# Side-chain replacements in a minibinder for an amino acid decarboxylase

The target was an amino acid decarboxylase from Lactobacillaceae: MTKQSFQSTVTALGFTITLEAEFIGPDLAIKIFGGDHPHIGTVCFVDQTGDIQDRPFPSHDNRLHKDGILAKQILTIIKDNLPGLCVVLAGVHVDQISQRQLAMTSEMTQQLGQRLHRWLSQVEVNWSQPKYYGANEQPKKE

The starting design was a 76-residue minibinder: STEEDREEADRGISAVQEELVDKLESGSLTADDLKRMIAFAERMVKKVADDPLAKTTANRITFKLLFLLALVEDHQ

A model of the two together, with the target as the first chain:
């Protein structure tokens, strides 16, 4: 089984953001982190209905909701190409971030998301998704 | 989406970008301005959801506005 992983880095206005992605079976695990103090500020994921959920950790500085925005931006770019579930761990902190750097964060995240989207379009899907019935479920009619 | 929908989105997103630049330069940008701009941009995303380029453009401005709103709310 060929390991499938992706890494991309963008640097602008004196700081760097790194995105890493790896498949776990059909599911995708993503880390996006950077700045002066990379961390994990939130976890975001695409649930079984296709909706994006955000579960921030308790604040340890004043950037908690920015991490959620960053993760949601990535998920918005890629969710139409996901073969399974997806989770994003996000944490970017730039000391005394300026308005220009914050606007650039959005553009850097867009670029990383588009690179990831292109990579996902090239990934070979070589199996069908498993379909399960629970012990108490009836088979679905289509 | 219709050609009219795509033209409305193009003009409207351009107007949002222009207003954003003007208010950033003058220091008059408020959280209420950003919320209004975000609501408009999100409506345009839905209106042009079938046009990948138009959708991408509307989403890019939406996330930029969300980042800026988070900053303004932390300092106001």
């Amino acid at each position: 089984m060929t390991k499938q992983s992706f890494q991309s880095t963008v640097t602008a206005l004196g700081f760097t953001i790194t995105l890493e992605a790896e498949f776990i079976g059909p599911d995708l695990a993503i880390k996006i982190f950077g700045g002066d103090h990379p961390h994990i500020g939130t976890v975001c994921f695409v649930d079984q209905t296709g909706d994006i959920q955000d579960r921030p950790f308790p604040s340890h500085d004043n950037r908690l909701h920015k991490d959620g925005i960053l993760a949601k931006q990535i998920l918005t770019i890629i969710k139409d190409n996901l073969p399974g579930l997806c989770v994003v761990l996000a944490g970017v902190h730039v000391d005394q971030i300026s308005q220009r750097q914050l606007a650039m964060t959005s553009e850097m995240t867009q670029q990383l998301g588009q690179r990831l989207h292109r990579w996902l379009s090239q990934v070979e899907v070589n199996w069908s998704q498993p379909k399960y019935y629970g012990a108490n479920e009836q088979p679905k009619k289509e | 989406s219709t050609e009219e929908d795509r033209e409305e989105a193009d003009r409207g997103i351009s107007a949002v970008q222009e207003e954003l630049v003007d208010k950033l330069e003058s220091g008059s940008l408020t959280a209420d301005d950003l919320k209004r701009m975000i609501a408009f941009a999100e409506r345009m995303v839905k209106k042009v959801a079938d046009d990948p380029l138009a959708k991408t453009t509307a989403n890019r401005i939406t996330f930029k506005l969300l980042f800026l709103l988070a900053l303004v709310e932390d300092h106001q």

The site was a largely helical surface. Target residues Ile69, Leu70 and Leu102 formed a hydrophobic patch, with polar and charged residues around it, including Lys66, Lys72, Gln73, Gln99 and Glu107. The binder met it with its third helix, using Phe63, Leu66, Phe67 and Leu71 for packing, and Arg60 and Lys64 for salt bridges.

All structures and outcomes here were model predictions, and experiments might show different effects on binding. Each mutant carried one replacement and was compared with the template, meaning the best design up to that point.

## Lys64Asp

Lys64Asp, in the binder's third helix, came out behind in the prediction. The lysine had formed a salt bridge with target Glu107 and a backbone hydrogen bond with target Ser106. The mutant could not be placed reliably, so its contacts were unknown. Putting an acid beside a glutamate probably turned attraction into repulsion.

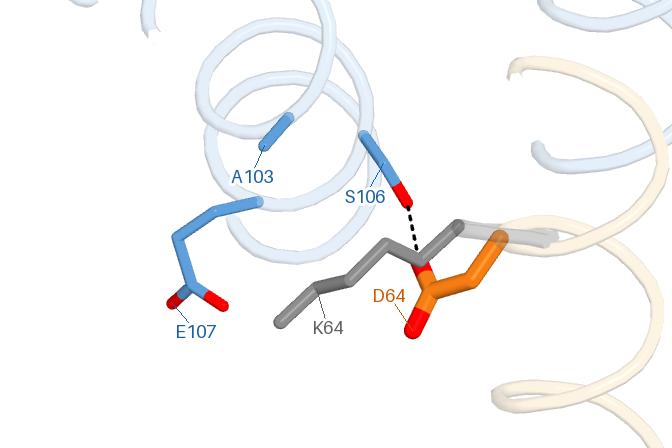
Lys64Asp, with the old side chain in gray, the new one in orange, and target Ala103, Ser106 and Glu107 in blue. Throughout, dashed lines are the polar contacts of just the one model drawn; the description keeps to bonds found in a majority of the models.

## Arg60His

One turn earlier in the helix, Arg60His left predicted binding about the same. Arginine had made a salt bridge with target Glu107 and rested against Gln110. Histidine touched both and hydrogen-bonded to the glutamate, while binder Asn59 gained contact with target Thr76. These interactions may have offset the lost salt bridge. The template kept its arginine.

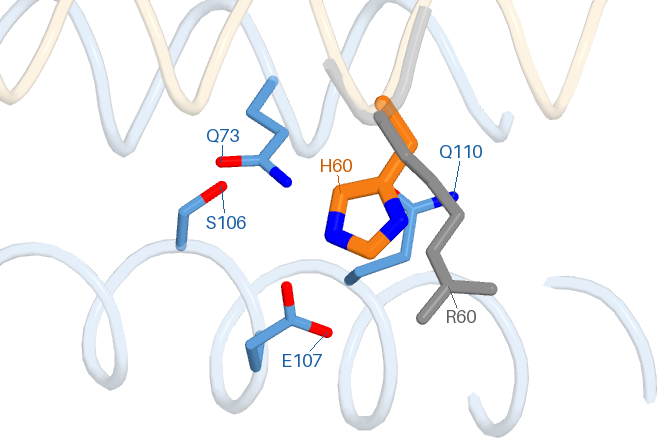
Arg60His beside target Gln73, Ser106, Glu107 and Gln110.

## Leu24Tyr

Leu24Tyr, in the binder's first helix, came out level with the template and was not kept. Leucine had only grazed target Gln99, whereas tyrosine lay against it and formed a hydrogen bond. Binder Asp74 also gained a hydrogen bond to target Asn62. Such bonds compete with bonds to water, which may explain why they added so little.

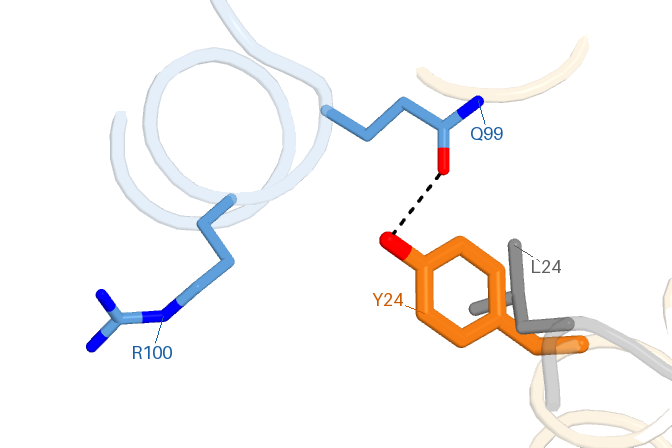
Leu24Tyr with target Gln99 and Arg100.

## Asp74Glu

Predicted binding hardly moved with Asp74Glu, near the end of the third helix. Aspartate had brushed target Asn62 and Lys66, and glutamate, one carbon longer, formed a salt bridge with that lysine. The cost of ordering two flexible side chains may have cancelled the benefit. Aspartate stayed.

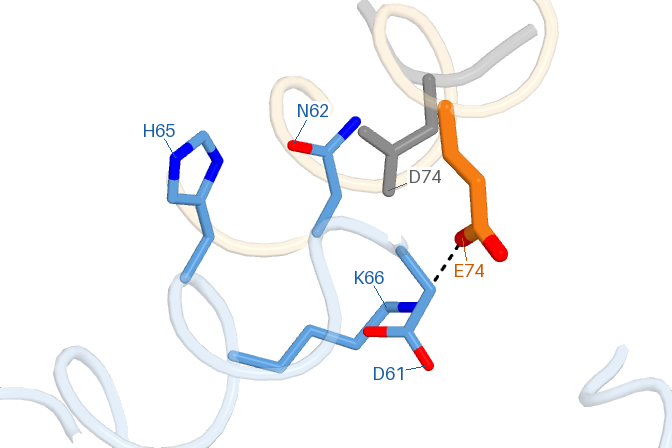
Asp74Glu near target Asp61, Asn62, His65 and Lys66.

## Asn59Gln

Asn59Gln, in the third helix, made no real difference to the prediction and was set aside. Both amides only skimmed target Thr76, so the extra length found no new partner. Elsewhere, binder Leu24 settled against target Gln99 without evident benefit.

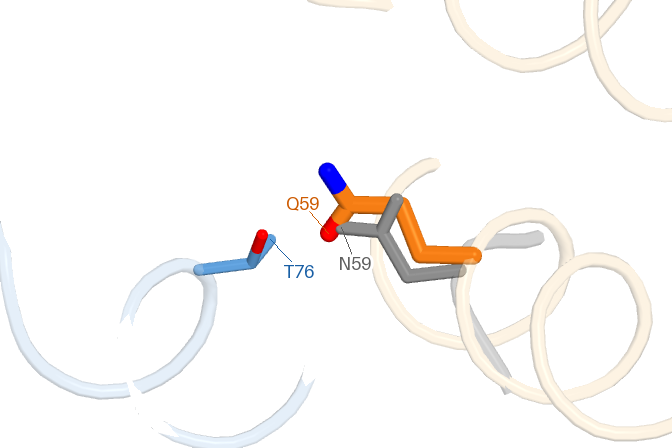
Asn59Gln and target Thr76.

## Lys64Thr

With Lys64Thr, predicted binding was weaker. No dependable arrangement of the complex emerged, but a short, neutral threonine could not have reproduced the lysine's salt bridge to target Glu107. Together with Lys64Asp, this suggested that losing the long, positive side chain was costly even without adding a negative charge.

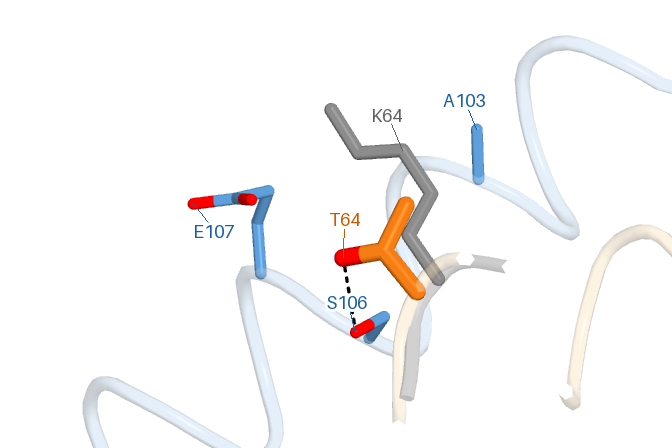
Lys64Thr beside target Ala103, Ser106 and Glu107.

## Phe63Ile

Phe63Ile fell behind the template in the prediction. From the third helix, the phenylalanine ring had lain across target Lys72, Gln73 and Thr76, polar residues whose carbon atoms still offer a surface for packing. The mutant's position on the target was uncertain. Isoleucine, though hydrophobic, probably lacked the breadth to cover that surface.

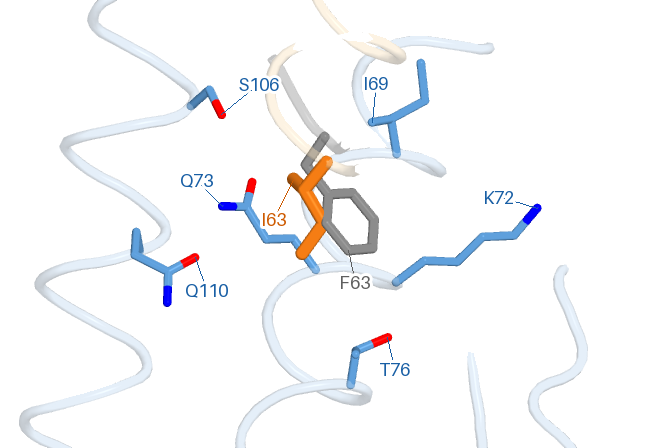
Phe63Ile laid onto the template's pose, with target residues including Lys72, Gln73 and Thr76.

## Leu24Met

Leu24Met came out ahead in the prediction and became the new template. Where leucine had scarcely reached target Gln99, methionine packed against it. Binder Leu68 also met that glutamine, and binder Lys64 added packing against target Ser106.

Reaching Gln99 could not be the whole explanation, because tyrosine had done so without a gain. The slender, flexible methionine may have filled the space in a way that let its neighbors fit better too.

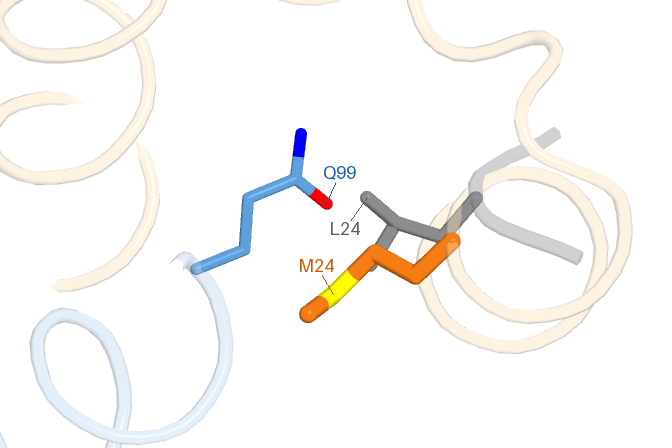
Leu24Met with target Gln99.

## Leu71Phe

Predicted binding was much stronger with Leu71Phe, which joined Met24 in the template. Leucine at this third-helix position had contacted target Gln99 and Leu102. Phenylalanine kept Leu102 and exchanged the glutamine for Ile97, in a target loop. The larger ring thus lay against two hydrophobic side chains, and probably shielded more nonpolar surface from water.

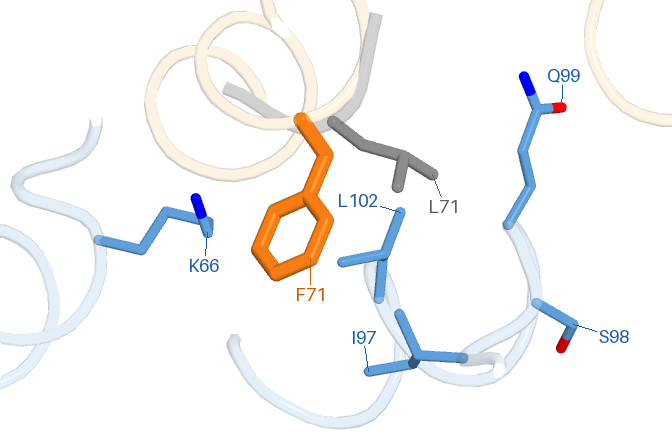
Leu71Phe among target Lys66, Ile97, Ser98, Gln99 and Leu102.

## Phe67Tyr

Phe67Tyr strengthened predicted binding and was carried forward with Met24 and Phe71. At the center of the interface, the old and new rings touched the same target residues: Lys66, Ile69, Leu70, Leu102 and Thr105. Tyrosine preserved the aromatic cover over the hydrophobic patch, but its hydroxyl showed no hydrogen bond to the target, so the contacts did not explain the gain.

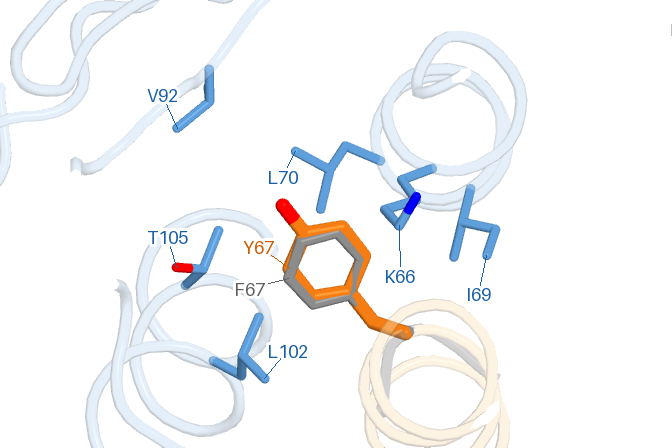
Phe67Tyr with target Lys66, Ile69, Leu70, Val92, Leu102 and Thr105.

## Leu29Ser

Leu29Ser, in a binder loop, came out far behind in the prediction. Leucine had made only glancing contact with target Gln99, and serine made no lasting contact at all. Elsewhere, binder Phe63 gained target Ile69, while binder Tyr67 hydrogen-bonded to target Gln73 and touched Ser106.

These changes did not account for so large a loss. One possibility was that the leucine supported the binder's own fold, a job poorly suited to a small, polar serine.

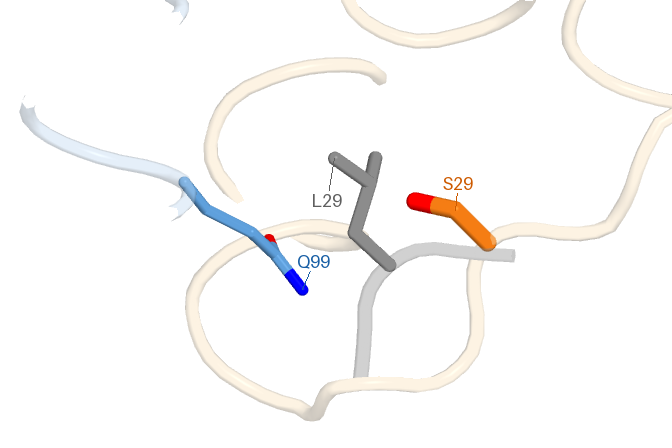
Leu29Ser and target Gln99.

## Phe63Leu

Phe63Leu made predicted binding much weaker. Without the ring that had spanned target Lys72, Gln73 and Thr76, the binder had no well-defined placement. Leucine suits helices better than isoleucine does, yet it also lost, which pointed to the ring's size and flat shape as the likely requirement.

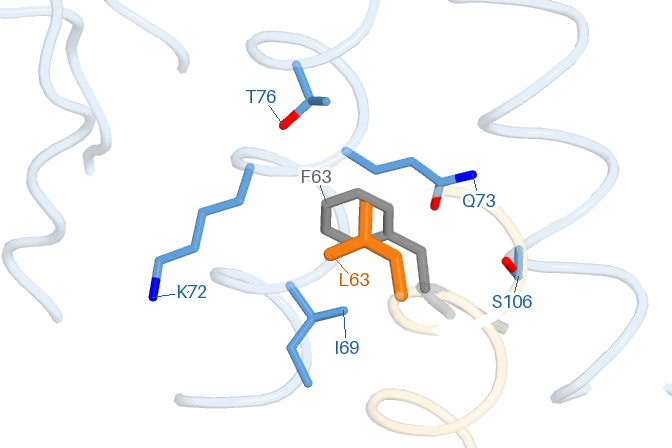
Phe63Leu beside target Ile69, Lys72, Gln73, Thr76 and Ser106.

## Ala70Met

The prediction put Ala70Met, in the third helix, far behind the template. Alanine had sat against target Lys66, and methionine reached His65 and Leu102 as well. Its neighbors changed partners, however. Binder Phe71 lost target Lys66 and Ile97 while picking up Ser98, and binder Leu68 lost target Leu102. Binder Tyr67 again gained target Gln73 and Ser106. The added bulk apparently disrupted packing that was worth more than the new contacts.

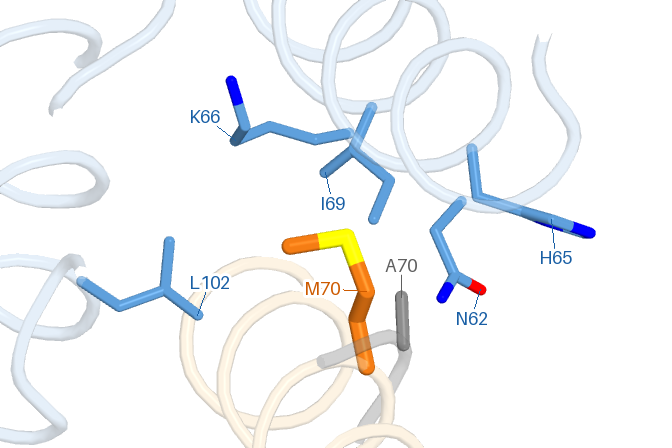
Ala70Met among target Asn62, His65, Lys66, Ile69 and Leu102.

## Phe71Leu

Phe71Leu restored the starting residue, and predicted binding was much weaker. In this template the ring had touched target Lys66, Ile97 and Leu102. Leucine returned to Gln99 and Leu102, and binder Leu68 lost its own contact with the latter. The reversal supported the idea that the ring's reach toward Ile97 mattered.

Binder Phe63 gained target Ile69, and binder Tyr67 once more touched target Ser106 and hydrogen-bonded to Gln73. That bond had now appeared in three mutants that fell far behind, so it was no sign of a better design.

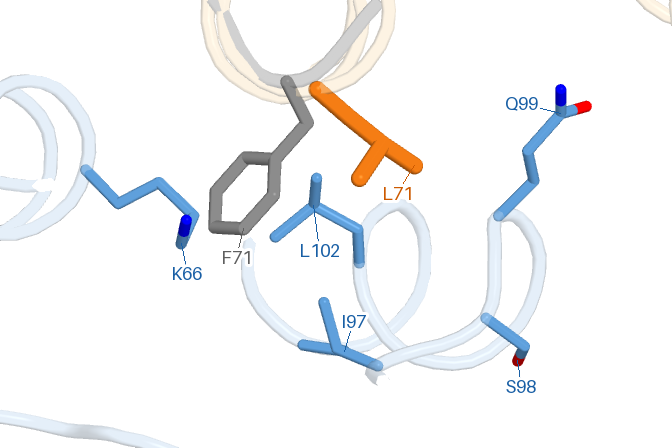
Phe71Leu among target Lys66, Ile97, Ser98, Gln99 and Leu102.

## Arg60Val

Arg60Val came out behind in the prediction. Valine retained the contact with target Gln110 but gave up the salt bridge to Glu107. On the starting template, histidine had hydrogen-bonded to that glutamate and held level, so this position seemed to need a polar partner for it, though not necessarily an arginine.

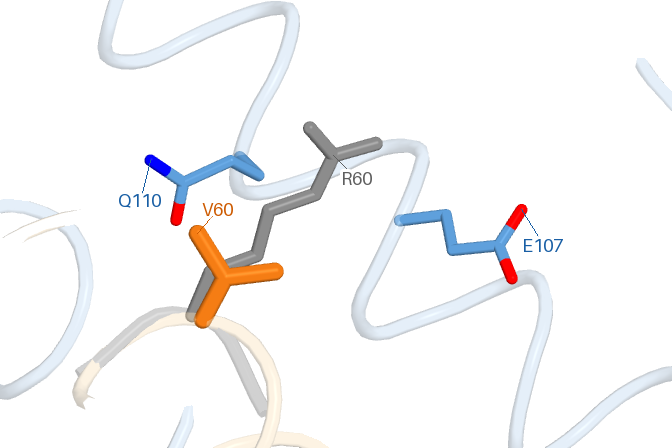
Arg60Val with target Glu107 and Gln110.

## Phe63Ile on the updated template

Tried again with Met24, Tyr67 and Phe71 in place, Phe63Ile gave much weaker predicted binding. This time the mutant could be positioned, and isoleucine touched only target Gln73, where the ring had also covered Lys72 and Thr76.

The losses spread along the helix. Binder Lys64 lost its backbone hydrogen bond with target Ser106, binder Leu66 left target Ile69, and binder Asp74 lost the salt bridge it had by then formed with target Lys66, touching target Arg63 instead. The ring may therefore have helped seat the whole helix.

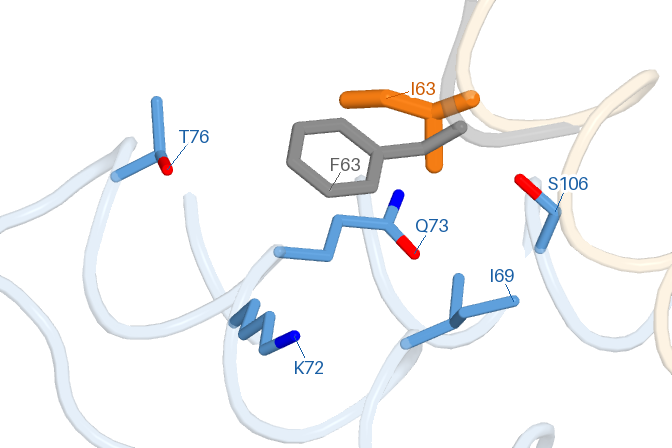
Phe63Ile beside target Ile69, Lys72, Gln73, Thr76 and Ser106.

## Phe63Lys

Phe63Lys landed far behind in the prediction. There was no trustworthy complex from which to read new contacts. The replacement removed the flat surface that had covered target Lys72, Gln73 and Thr76, and its positive charge may also have been repelled by the target's lysine.

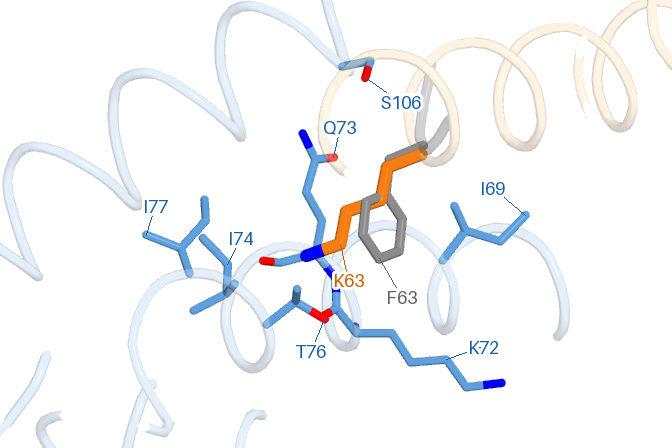
Phe63Lys laid onto the template's pose, with target residues including Ile69, Lys72, Gln73 and Thr76.

## Asn59Met

Asn59Met left predicted binding essentially unchanged and was not adopted. Like asparagine and glutamine before it, methionine only brushed target Thr76. The position seemed too peripheral for either length or polarity to count for much.

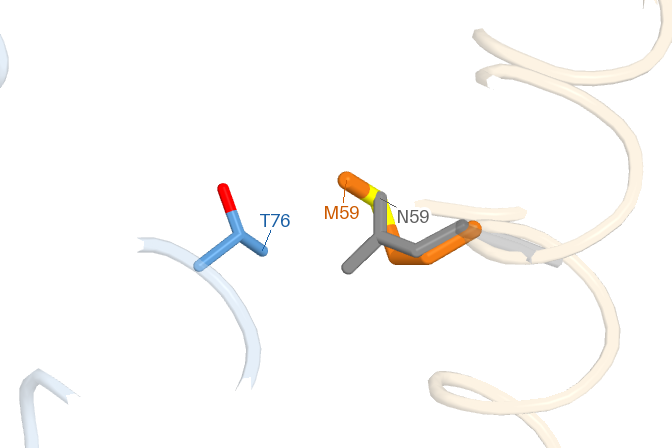
Asn59Met and target Thr76.

## The resulting design: Leu24Met/Phe67Tyr/Leu71Phe

The best design overall carried Leu24Met/Phe67Tyr/Leu71Phe: STEEDREEADRGISAVQEELVDKMESGSLTADDLKRMIAFAERMVKKVADDPLAKTTANRITFKLLYLLAFVEDHQ

It came out far ahead of the starting design in the prediction, with a confidently modelled interface. The third helix supplied most of the contacts, while Met24 reached from the first helix to target Gln99 and Ala103.

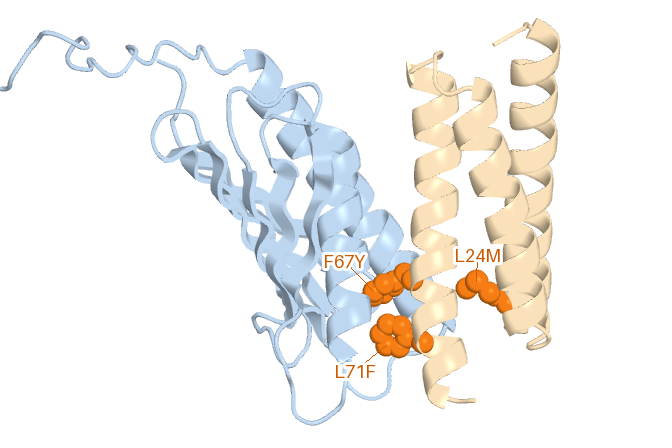
The whole final complex, with the target in pale blue, the binder in pale orange and the side chains that differ from the start as orange spheres.

## What this target wants from a binder

The predictions favored three aromatic residues along one face of a helix. Binder position 63 did best with phenylalanine, spanning target Lys72, Gln73 and Thr76. Position 67 preferred tyrosine to phenylalanine over target Ile69, Leu70 and Leu102. Position 71 strongly preferred phenylalanine, which reached target Ile97, to leucine.

Around this row, they favored two partners for target Glu107: lysine at binder position 64, and arginine or histidine at 60. Methionine was the best of the side chains tried at 24, beside target Gln99. Binder Leu66 and Leu68 added hydrophobic packing but were never varied, and the replacements at 59 and 74 made little difference.

The choices to avoid, according to the predictions, were aliphatic or positive side chains at binder position 63, short neutral or acidic ones at 64, valine at 60, and bulk in place of Ala70. They also favored keeping binder Leu29, even though it hardly met the target.